Designing a nanobody against Veillonella holo-[acyl-carrier-protein] synthase

How can a binder cover a surface where oily side chains, charged groups and exposed backbone lie close together? Burying hydrocarbon is favorable, but every polar group taken out of water needs a new partner. That is the problem at this site, formed mainly by helices and loops of holo-[acyl-carrier-protein] synthase from Veillonella.

Target sequence: MKLGIDIIEIERIQKAIERNNAFIERVYTPTEVSYCKGKGKHQYESFAGLYAAKEAFLKALGTGMRYGSWQEIQIDHDELGAPYITISGVFKNIFEQAGYSDVQVSISHCQNIAMAQVILSK

Starting nanobody: QVQLVESGGGLVQPGGSLRLSCAASGRDFGLLYINWVRQPPGKGLEWVSGISYDSKYKTYADSVEGRFTIIRDNDKKMVYLQMTSLKTEDTAVYYCAKGDSPFDDPEFDYEGQGTQVTVSS

A model of the two together, with the target as the first chain:
């Protein structure tokens, strides 16, 4: 079992999105963008939560964002709104070669900070 | 371990074109996320463009969108930056860098000397 955690200030995400139109395309999938923008005024906390989830996954896996692409770590949501991770490409291969079979994610935020925790289990 | 070496810079007039090359050595190049970053005179590094290992995701800074094209050839272990419609603001030392970390310091993992691009009348 491997654990990763990440926290990020929501304002840092908001500023990155506002200052650089490419940031969204660089980090997020179209599905994730649609989900976050659908939150309207709360979109930046959602963008921050998804970013923290991707970083927490990378910390748990131990690779950093050195290989693959950000979009190979997609945060999806079930009918009740609970997040889960869909892994593809290079990160899927690394995940499976390390012997992991399951990934769990939890995302939370307050007024200023988003955080995510990821657990990889065999 | 992958080493990246930049080349192809030079002096060019505004409106001109250049193609920069990033040559890689070592294993695992075909799995790496690669960026072009640049350092204008007297300024810090700024991100220019990024490309995923399979070329499926190509992204560009707003300042170069529509003028620059990032290209990857995994068989030759090369990444290119095709620059067109060059402006004086594009004057910088250009580096290719491994991985991506938008909010952590240091933000870019580069080892080469870079290649100088000078856009001047």
């Amino acid at each position: 079992m491997k654990l990763g955690i990440d926290i990020i200030e929501i304002e840092r995400i908001q500023k990155a999105i506002e200052r650089n139109n490419a940031f969204i395309e660089r980090v997020y999938t179209p599905t994730e963008v649609s989900y976050c923008k659908g939150k309207g005024k709360h979109q930046y906390e959602s963008f921050a939560g998804l970013y923290a989830a991707k970083e927490a996954f990378l910390k748990a896996l131990g690779t950093g964002m050195r290989y693959g692409s950000w979009q190979e770590i997609q945060i999806d949501h079930d009918e009740l709104g609970a997040p889960y991770i869909t892994i593809s490409g290079v990160f899927k291969n690394i995940f499976e070669q390390a012997g992991y079979s399951d990934v769990q994610v939890s995302i939370s935020h307050c007024q200023n900070i988003a955080m995510a925790q990821v657990i990889l289990s065999k | 371990q992958v080493q990246l070496v930049e080349s192809g810079g030079g002096l060019v007039q505004p409106g001109g074109s250049l193609r920069l090359s990033c040559a890689a050595s070592g294993r695992d190049f075909g799995l790496l996320y690669i960026n072009w970053v640049r350092q204008p005179p007297g300024k810090g590094l700024e991100w220019v463009s990024g490309i995923s290992y399979d070329s499926k995701y190509k992204t560009y800074a707003d300042s170069v969108e529509g003028r620059f094209t990032i290209i990857r050839d995994n068989d030759k272990k090369m990444v290119y930056l095709q620059m067109t419609s060059l402006k004086t603001e594009d004057t910088a030392v250009y580096y290719c860098a491994k991985g991506d970390s938008p909010f952590d310091d240091p933000e870019f993992d580069y080892e080469g000397q870079g290649t100088q691009v000078t856009v001047s009348s």

Numbering is sequential along each chain and follows no antibody scheme; CDR1, CDR2 and CDR3 are the nanobody's variable loops. All structures and binding effects here are computed, and only experiments could confirm them. Each trial alters the working design, the best so far.

Trial 1. Problem: What does Y53I in the binder's CDR2 do? Solution: It is predicted to impair binding greatly. The tyrosine rests against target G68, E72 and V90 and hydrogen-bonds to E72. Isoleucine cannot supply that bond, and its branch near the backbone may fit poorly, but the variant has no reliable modelled placement to confirm either idea.

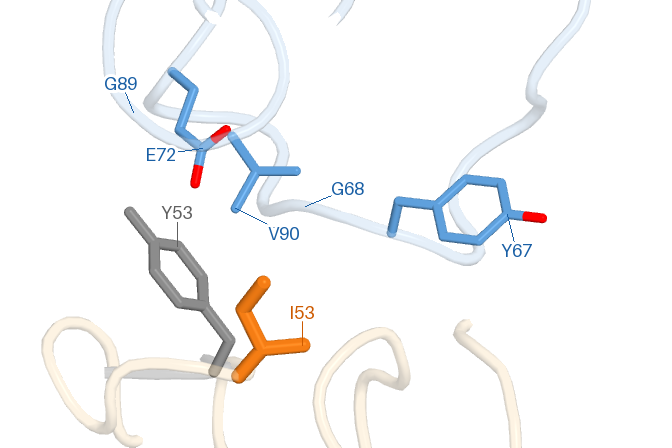
Y53I near target G68, E72 and V90, with the old side chain gray, the new one orange and target residues blue. These views use one predicted model apiece and draw its polar contacts as dashes; the text follows the consensus of the predictions, so the two can differ.

Trial 2. Problem: How does D100M in CDR3 fare? Solution: The modelled interaction gets weaker. Aspartate forms a salt bridge with target R26 and a hydrogen bond to target W70. Methionine keeps the backbone bond to target M65 and lies against M65, S69, W70 and F91, but this packing apparently cannot repay the lost charge pair.

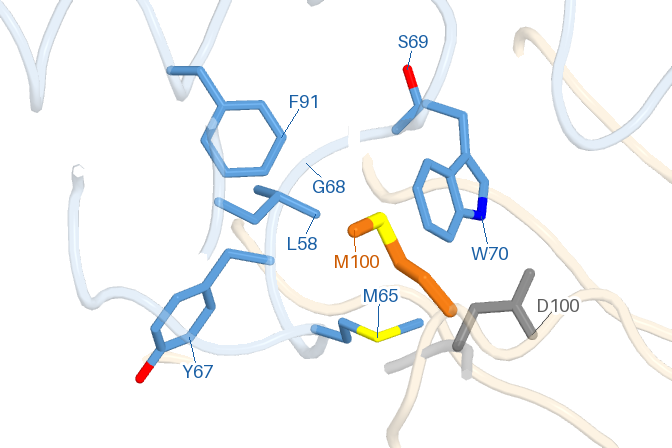
D100M among target M65, S69, W70 and F91.

Trial 3. Problem: What follows from Y33F in CDR1 with G99S in CDR3? Solution: The pair is predicted to be very harmful. Binder Y33 touches target M65 and bonds backbone to backbone with target R66, while G99 only grazes those two. The variant cannot be placed with confidence, so the missing hydroxyl at 33, the added side chain at 99 or both could be responsible.

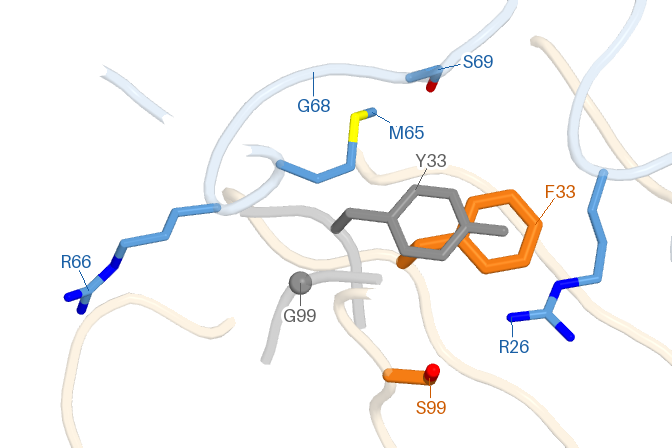
Y33F and G99S with target R26, M65, R66, G68 and S69.

Trial 4. Problem: What happens with F103M and F108S in CDR3? Solution: They are predicted to be harmless but bring no gain, so the working design stands. Binder F103 nestles among target R12, I13, A16, F23 and Y51; methionine retains R12, F23 and Y51. Neither residue at 108 makes a lasting target contact. A flexible hydrophobe may partly replace the ring at 103, although contacts also shift elsewhere.

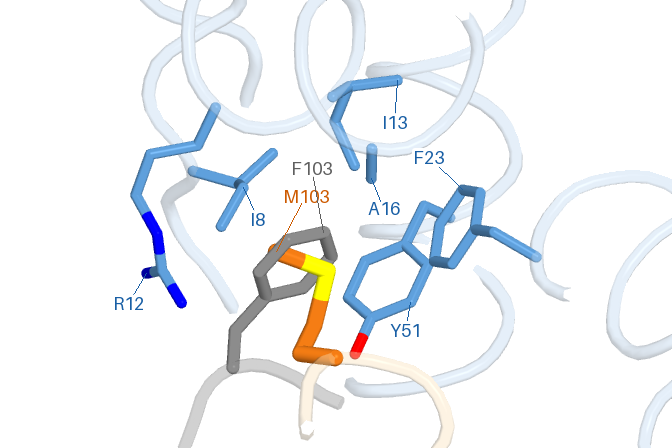
F103M among target I8, R12, I13, A16, F23 and Y51.

Trial 5. Problem: What does F108I do on its own? Solution: It is predicted to improve binding and enters the working design. Neither phenylalanine nor the smaller isoleucine steadily touches the target, so contacts do not explain the gain. An effect on the shape of CDR3 is one possibility.

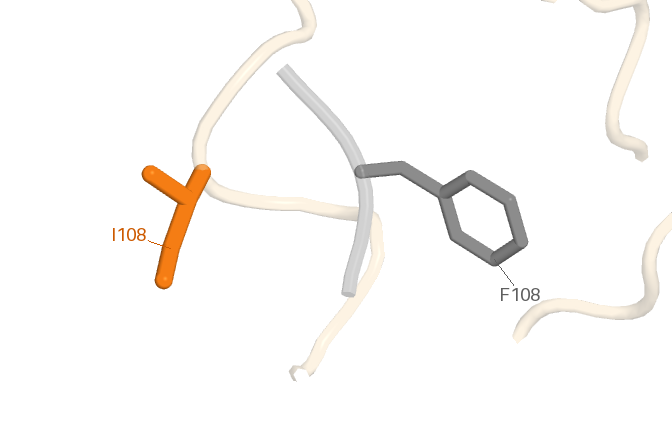
F108I, with the old binder laid onto the new pose and no target residue close enough to draw.

Trial 6. Problem: How does Y53N fare alongside S101N in CDR3? Solution: The modelled interaction gets stronger, and both substitutions are kept. Binder N53 touches only target G68, giving up E72 and V90, while binder L31 now reaches V90 and binder Y33 reaches G68. N101 brushes target R26, where serine had no lasting contact. The smaller residue at 53 may let CDR1 settle closer, but the credit cannot be divided.

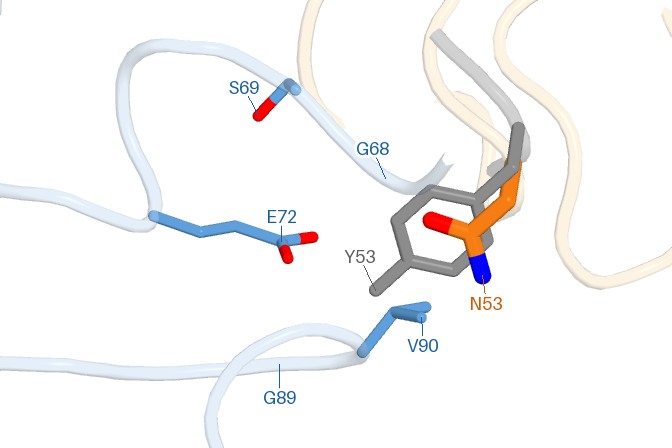
Y53N beside target G68, S69, E72 and V90.

Trial 7. Problem: What is the effect of G99E? Solution: It is far inferior by the score. Glycine lies at the edge of contact with target M65 and R66. Glutamate could in principle pair with that arginine, yet no dependable complex emerges. The position may lack room or need glycine's backbone freedom.

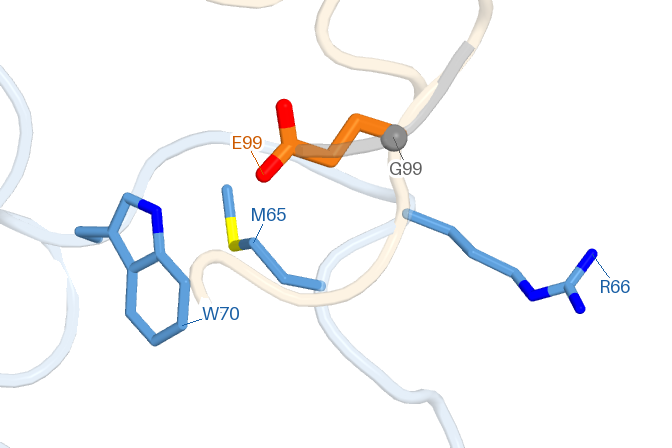
G99E laid onto the earlier design's pose, near target M65, R66 and W70.

Trial 8. Problem: How does N53T compare with the working design? Solution: The modelled interaction gets much weaker. Threonine trades contact with target G68 for a hydrogen bond to E72 and contact with V90. Meanwhile binder Y33 loses its backbone bond to target R66 and its packing against M65 and G68. The local gain seems to come at the expense of CDR1.

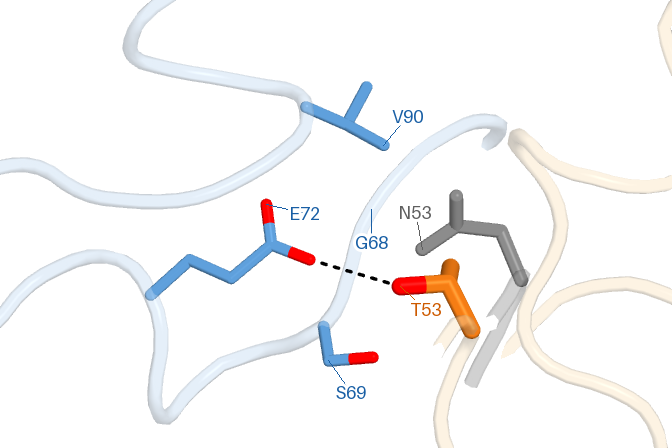
N53T beside target G68, S69, E72 and V90.

Trial 9. Problem: What do N53Y and Y57H do together in CDR2? Solution: They are predicted to impair binding. Tyrosine 53 recovers target E72 and V90, but the contacts that binder L31 and Y33 gained in trial 6 disappear. Histidine 57 keeps target Q71 and loses S69. This fits the idea that bulk at 53 displaces CDR1, without isolating it.

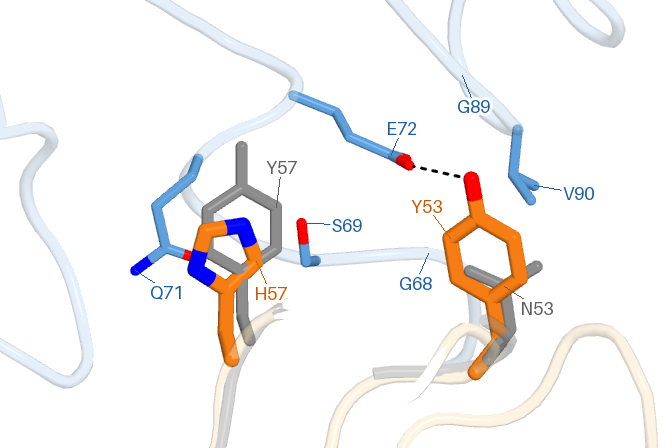
N53Y and Y57H with target G68, S69, Q71, E72 and V90.

Trial 10. Problem: What comes of Y57D with G99Y? Solution: The combination is predicted to be very harmful, and its binding geometry is uncertain. Aspartate removes the ring that lies against target S69 and Q71, while tyrosine adds bulk near target M65 and R66. Losing glycine might suffice, given trial 7, so Y57D cannot be judged separately.

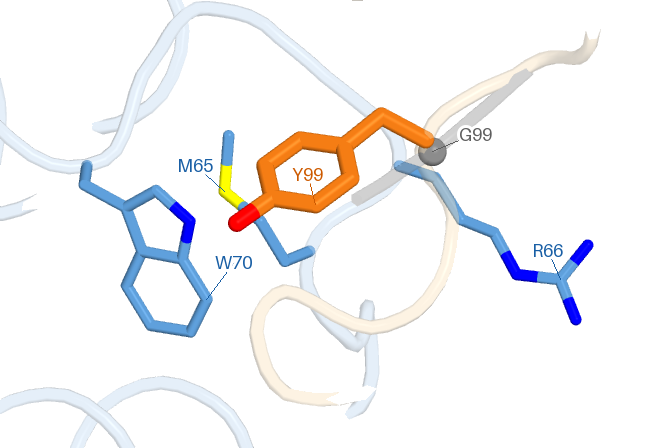
G99Y laid onto the earlier design's pose, near target M65, R66 and W70.

Trial 11. Problem: How does N53Y fare with N101P? Solution: This variant is far inferior by the score. The asparagines it replaces touch target G68 and, faintly, R26; the new contacts cannot be assigned reliably. Proline directly before binder P102 may distort CDR3, adding to any cost of the tyrosine.

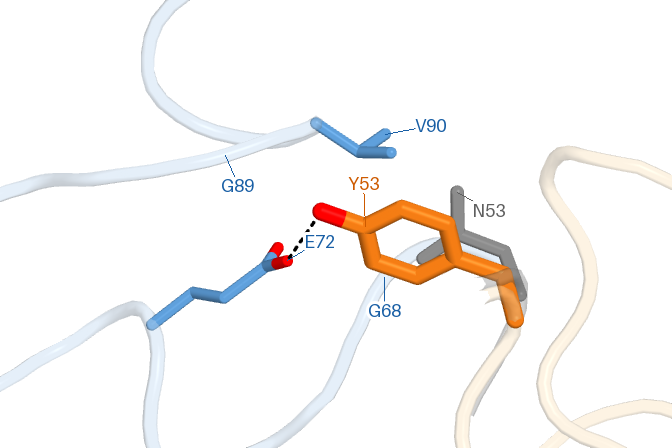
N53Y near target G68, E72, G89 and V90.

Trial 12. Problem: What results from L31H in CDR1 with F103Y? Solution: A large loss of binding is predicted. Binder L31 lies against target Y67 and V90, and binder F103 occupies a mostly oily patch including target I8, I13, A16 and F23. Both substitutions bring polar groups to nonpolar contacts, a plausible cost, though there is no trustworthy structure to check.

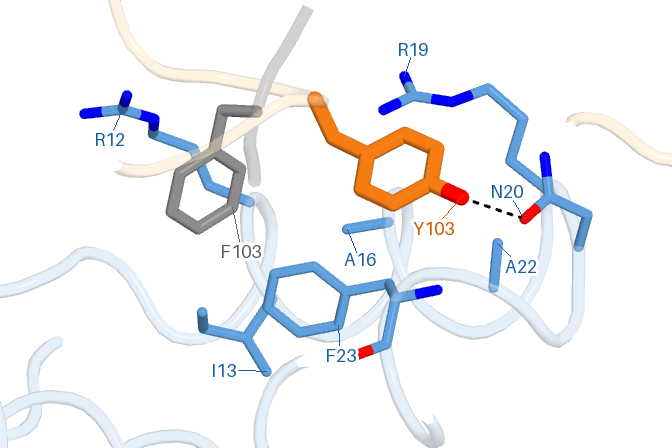
F103Y with target R12, I13, A16, R19 and F23.

Trial 13. Problem: What does D100E, which lengthens the acid by one carbon, do? Solution: It is predicted to be harmful. Glutamate preserves the salt bridge to target R26 and the backbone bond to M65, but loses the hydrogen bond to W70. Binder Y33 also loses its backbone bond to target R66. Reach appears to matter here as well as charge.

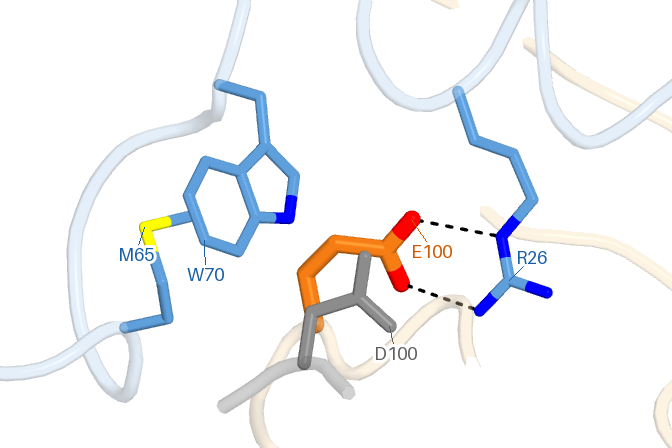
D100E with target R26, M65 and W70.

Trial 14. Problem: How does P102Y in CDR3 fare? Solution: It is predicted to impair binding severely. Proline sits among target F23, V27, Y51 and W70, whereas the tyrosine variant finds no convincing fit. This hydrophobic hollow probably suits a compact ring that also restrains the loop.

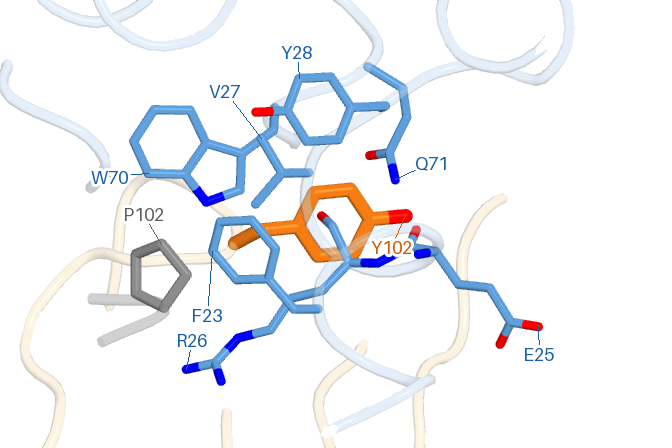
P102Y laid onto the earlier design's pose, near target F23, R26, V27 and W70.

Trial 15. Problem: What happens with N101I and D105G in CDR3? Solution: The modelled interaction gets much weaker, leaving the arrangement of the complex unclear. Binder N101 only skims target R26 and binder D105 has no steady target partner, so contacts offer little explanation. An exposed hydrophobe or a looser backbone might unsettle the loop.

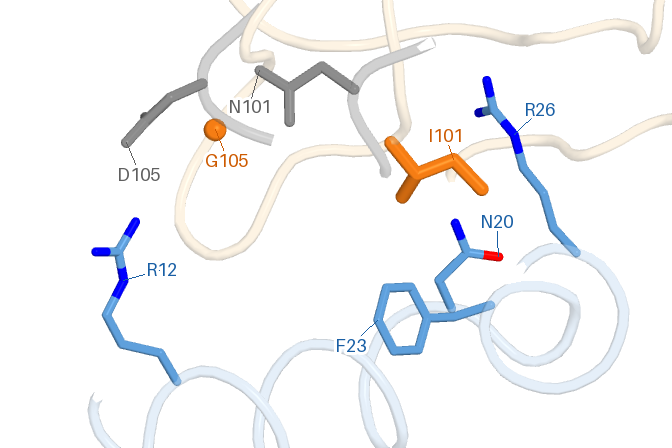
N101I and D105G with target R12, N20, F23 and R26.

Trial 16. Problem: What follows from L32Q in CDR1 with P102I? Solution: The pair is predicted to be very harmful. Glutamine puts a polar amide where leucine meets target Y67, and isoleucine removes the proline ring beside target F23 and W70. The new contacts are uncertain. The result agrees with a preference for proline, though L32Q may contribute.

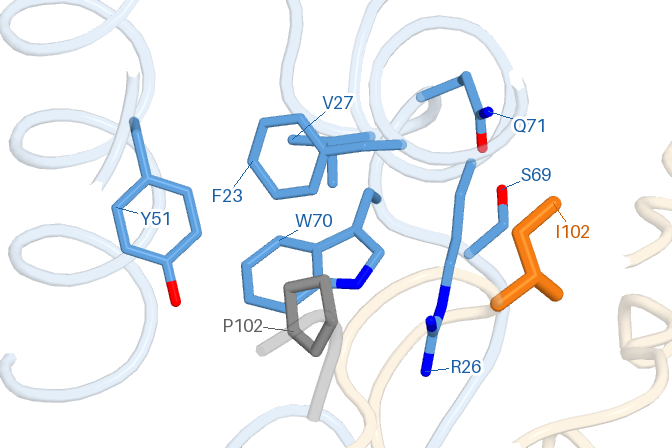
P102I laid onto the earlier design's pose, near target F23, V27, Y51 and W70.

Trial 17. Problem: What does Y57Q do with D104N in CDR3? Solution: The variant is far inferior by the score. Glutamine 57 keeps target Q71, loses S69 and hydrogen-bonds to the backbone of target E25 and R26. Position 104, previously unengaged, also bonds to R26. However, binder Y33, N53 and D62 lose interactions with target M65, G68 and N21, respectively, suggesting that the new bonds accompany a poorer overall fit.

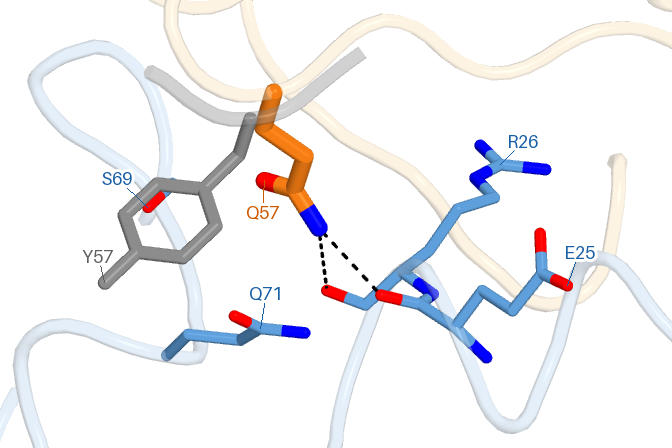
Y57Q with target E25, R26, S69 and Q71.

Trial 18. Problem: How does Y57H fare with D105E? Solution: The pair is predicted to be helpful and joins the working design. Histidine lies against target S69 and Q71 as tyrosine does, and neither acid at 105 steadily contacts the target. Binder E65 is no longer close to target E25, which may ease repulsion, although binder Y33 loses target G68. Neither substitution can be credited alone.

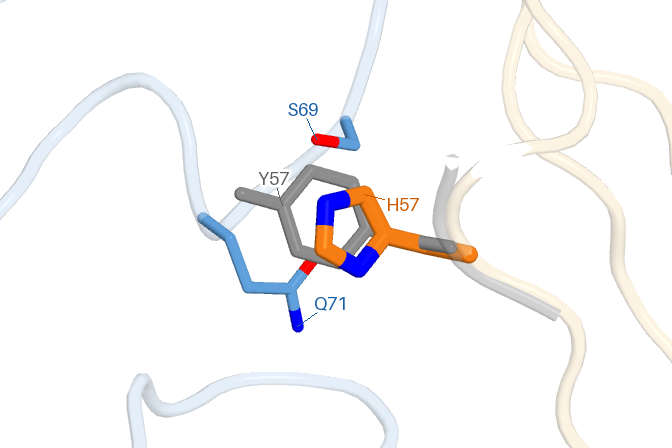
Y57H beside target S69 and Q71.

The best design overall comes from trial 18. It carries Y53N, Y57H, S101N, D105E and F108I, is far superior to the start by the score, and has a confidently predicted interface.

Final nanobody: QVQLVESGGGLVQPGGSLRLSCAASGRDFGLLYINWVRQPPGKGLEWVSGISNDSKHKTYADSVEGRFTIIRDNDKKMVYLQMTSLKTEDTAVYYCAKGDNPFDEPEIDYEGQGTQVTVSS

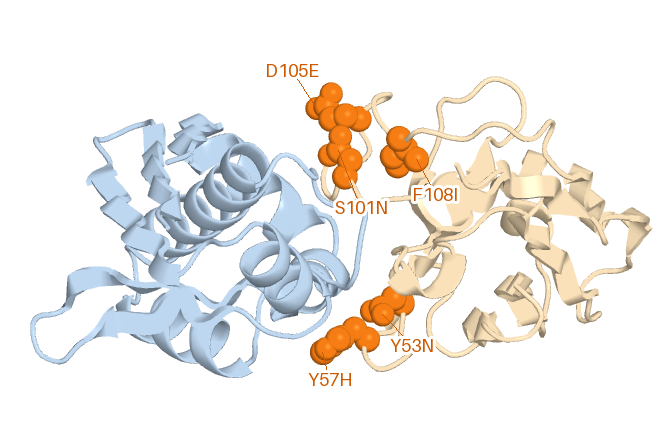
The whole final complex, with the target pale blue, the binder pale orange and side chains that differ from the start as orange spheres.

What does this target want from a binder? The predictions favor a CDR3 that pairs a short acid with hydrophobic rings. Binder D100 links target R26, M65 and W70; binder P102 fits against target F23, R26, V27 and W70; and binder F103 covers the patch around target I8, I13, A16 and Y51. Methionine appears tolerable at 103, at least alongside F108S.

In CDR1, the favored designs keep nonpolar L31 and L32 against target Y67, with backbone bonds from binder L31 and Y33 to target G68 and R66. In CDR2, they have a small amide at 53 and a ring at 57, though these preferences rest largely on paired substitutions. Binder W47, T59 and D62 contact the target stretch from N20 to R26 and remain untested. Away from the interface, isoleucine is favored over phenylalanine at 108.

The predictions argue against adding a side chain at binder position 99, lengthening or neutralizing D100, replacing P102, or putting beta-branched isoleucine or threonine at 53. They also disfavor new hydrogen bonds that come at the cost of the binder's existing fit along the target loop from M65 to S69.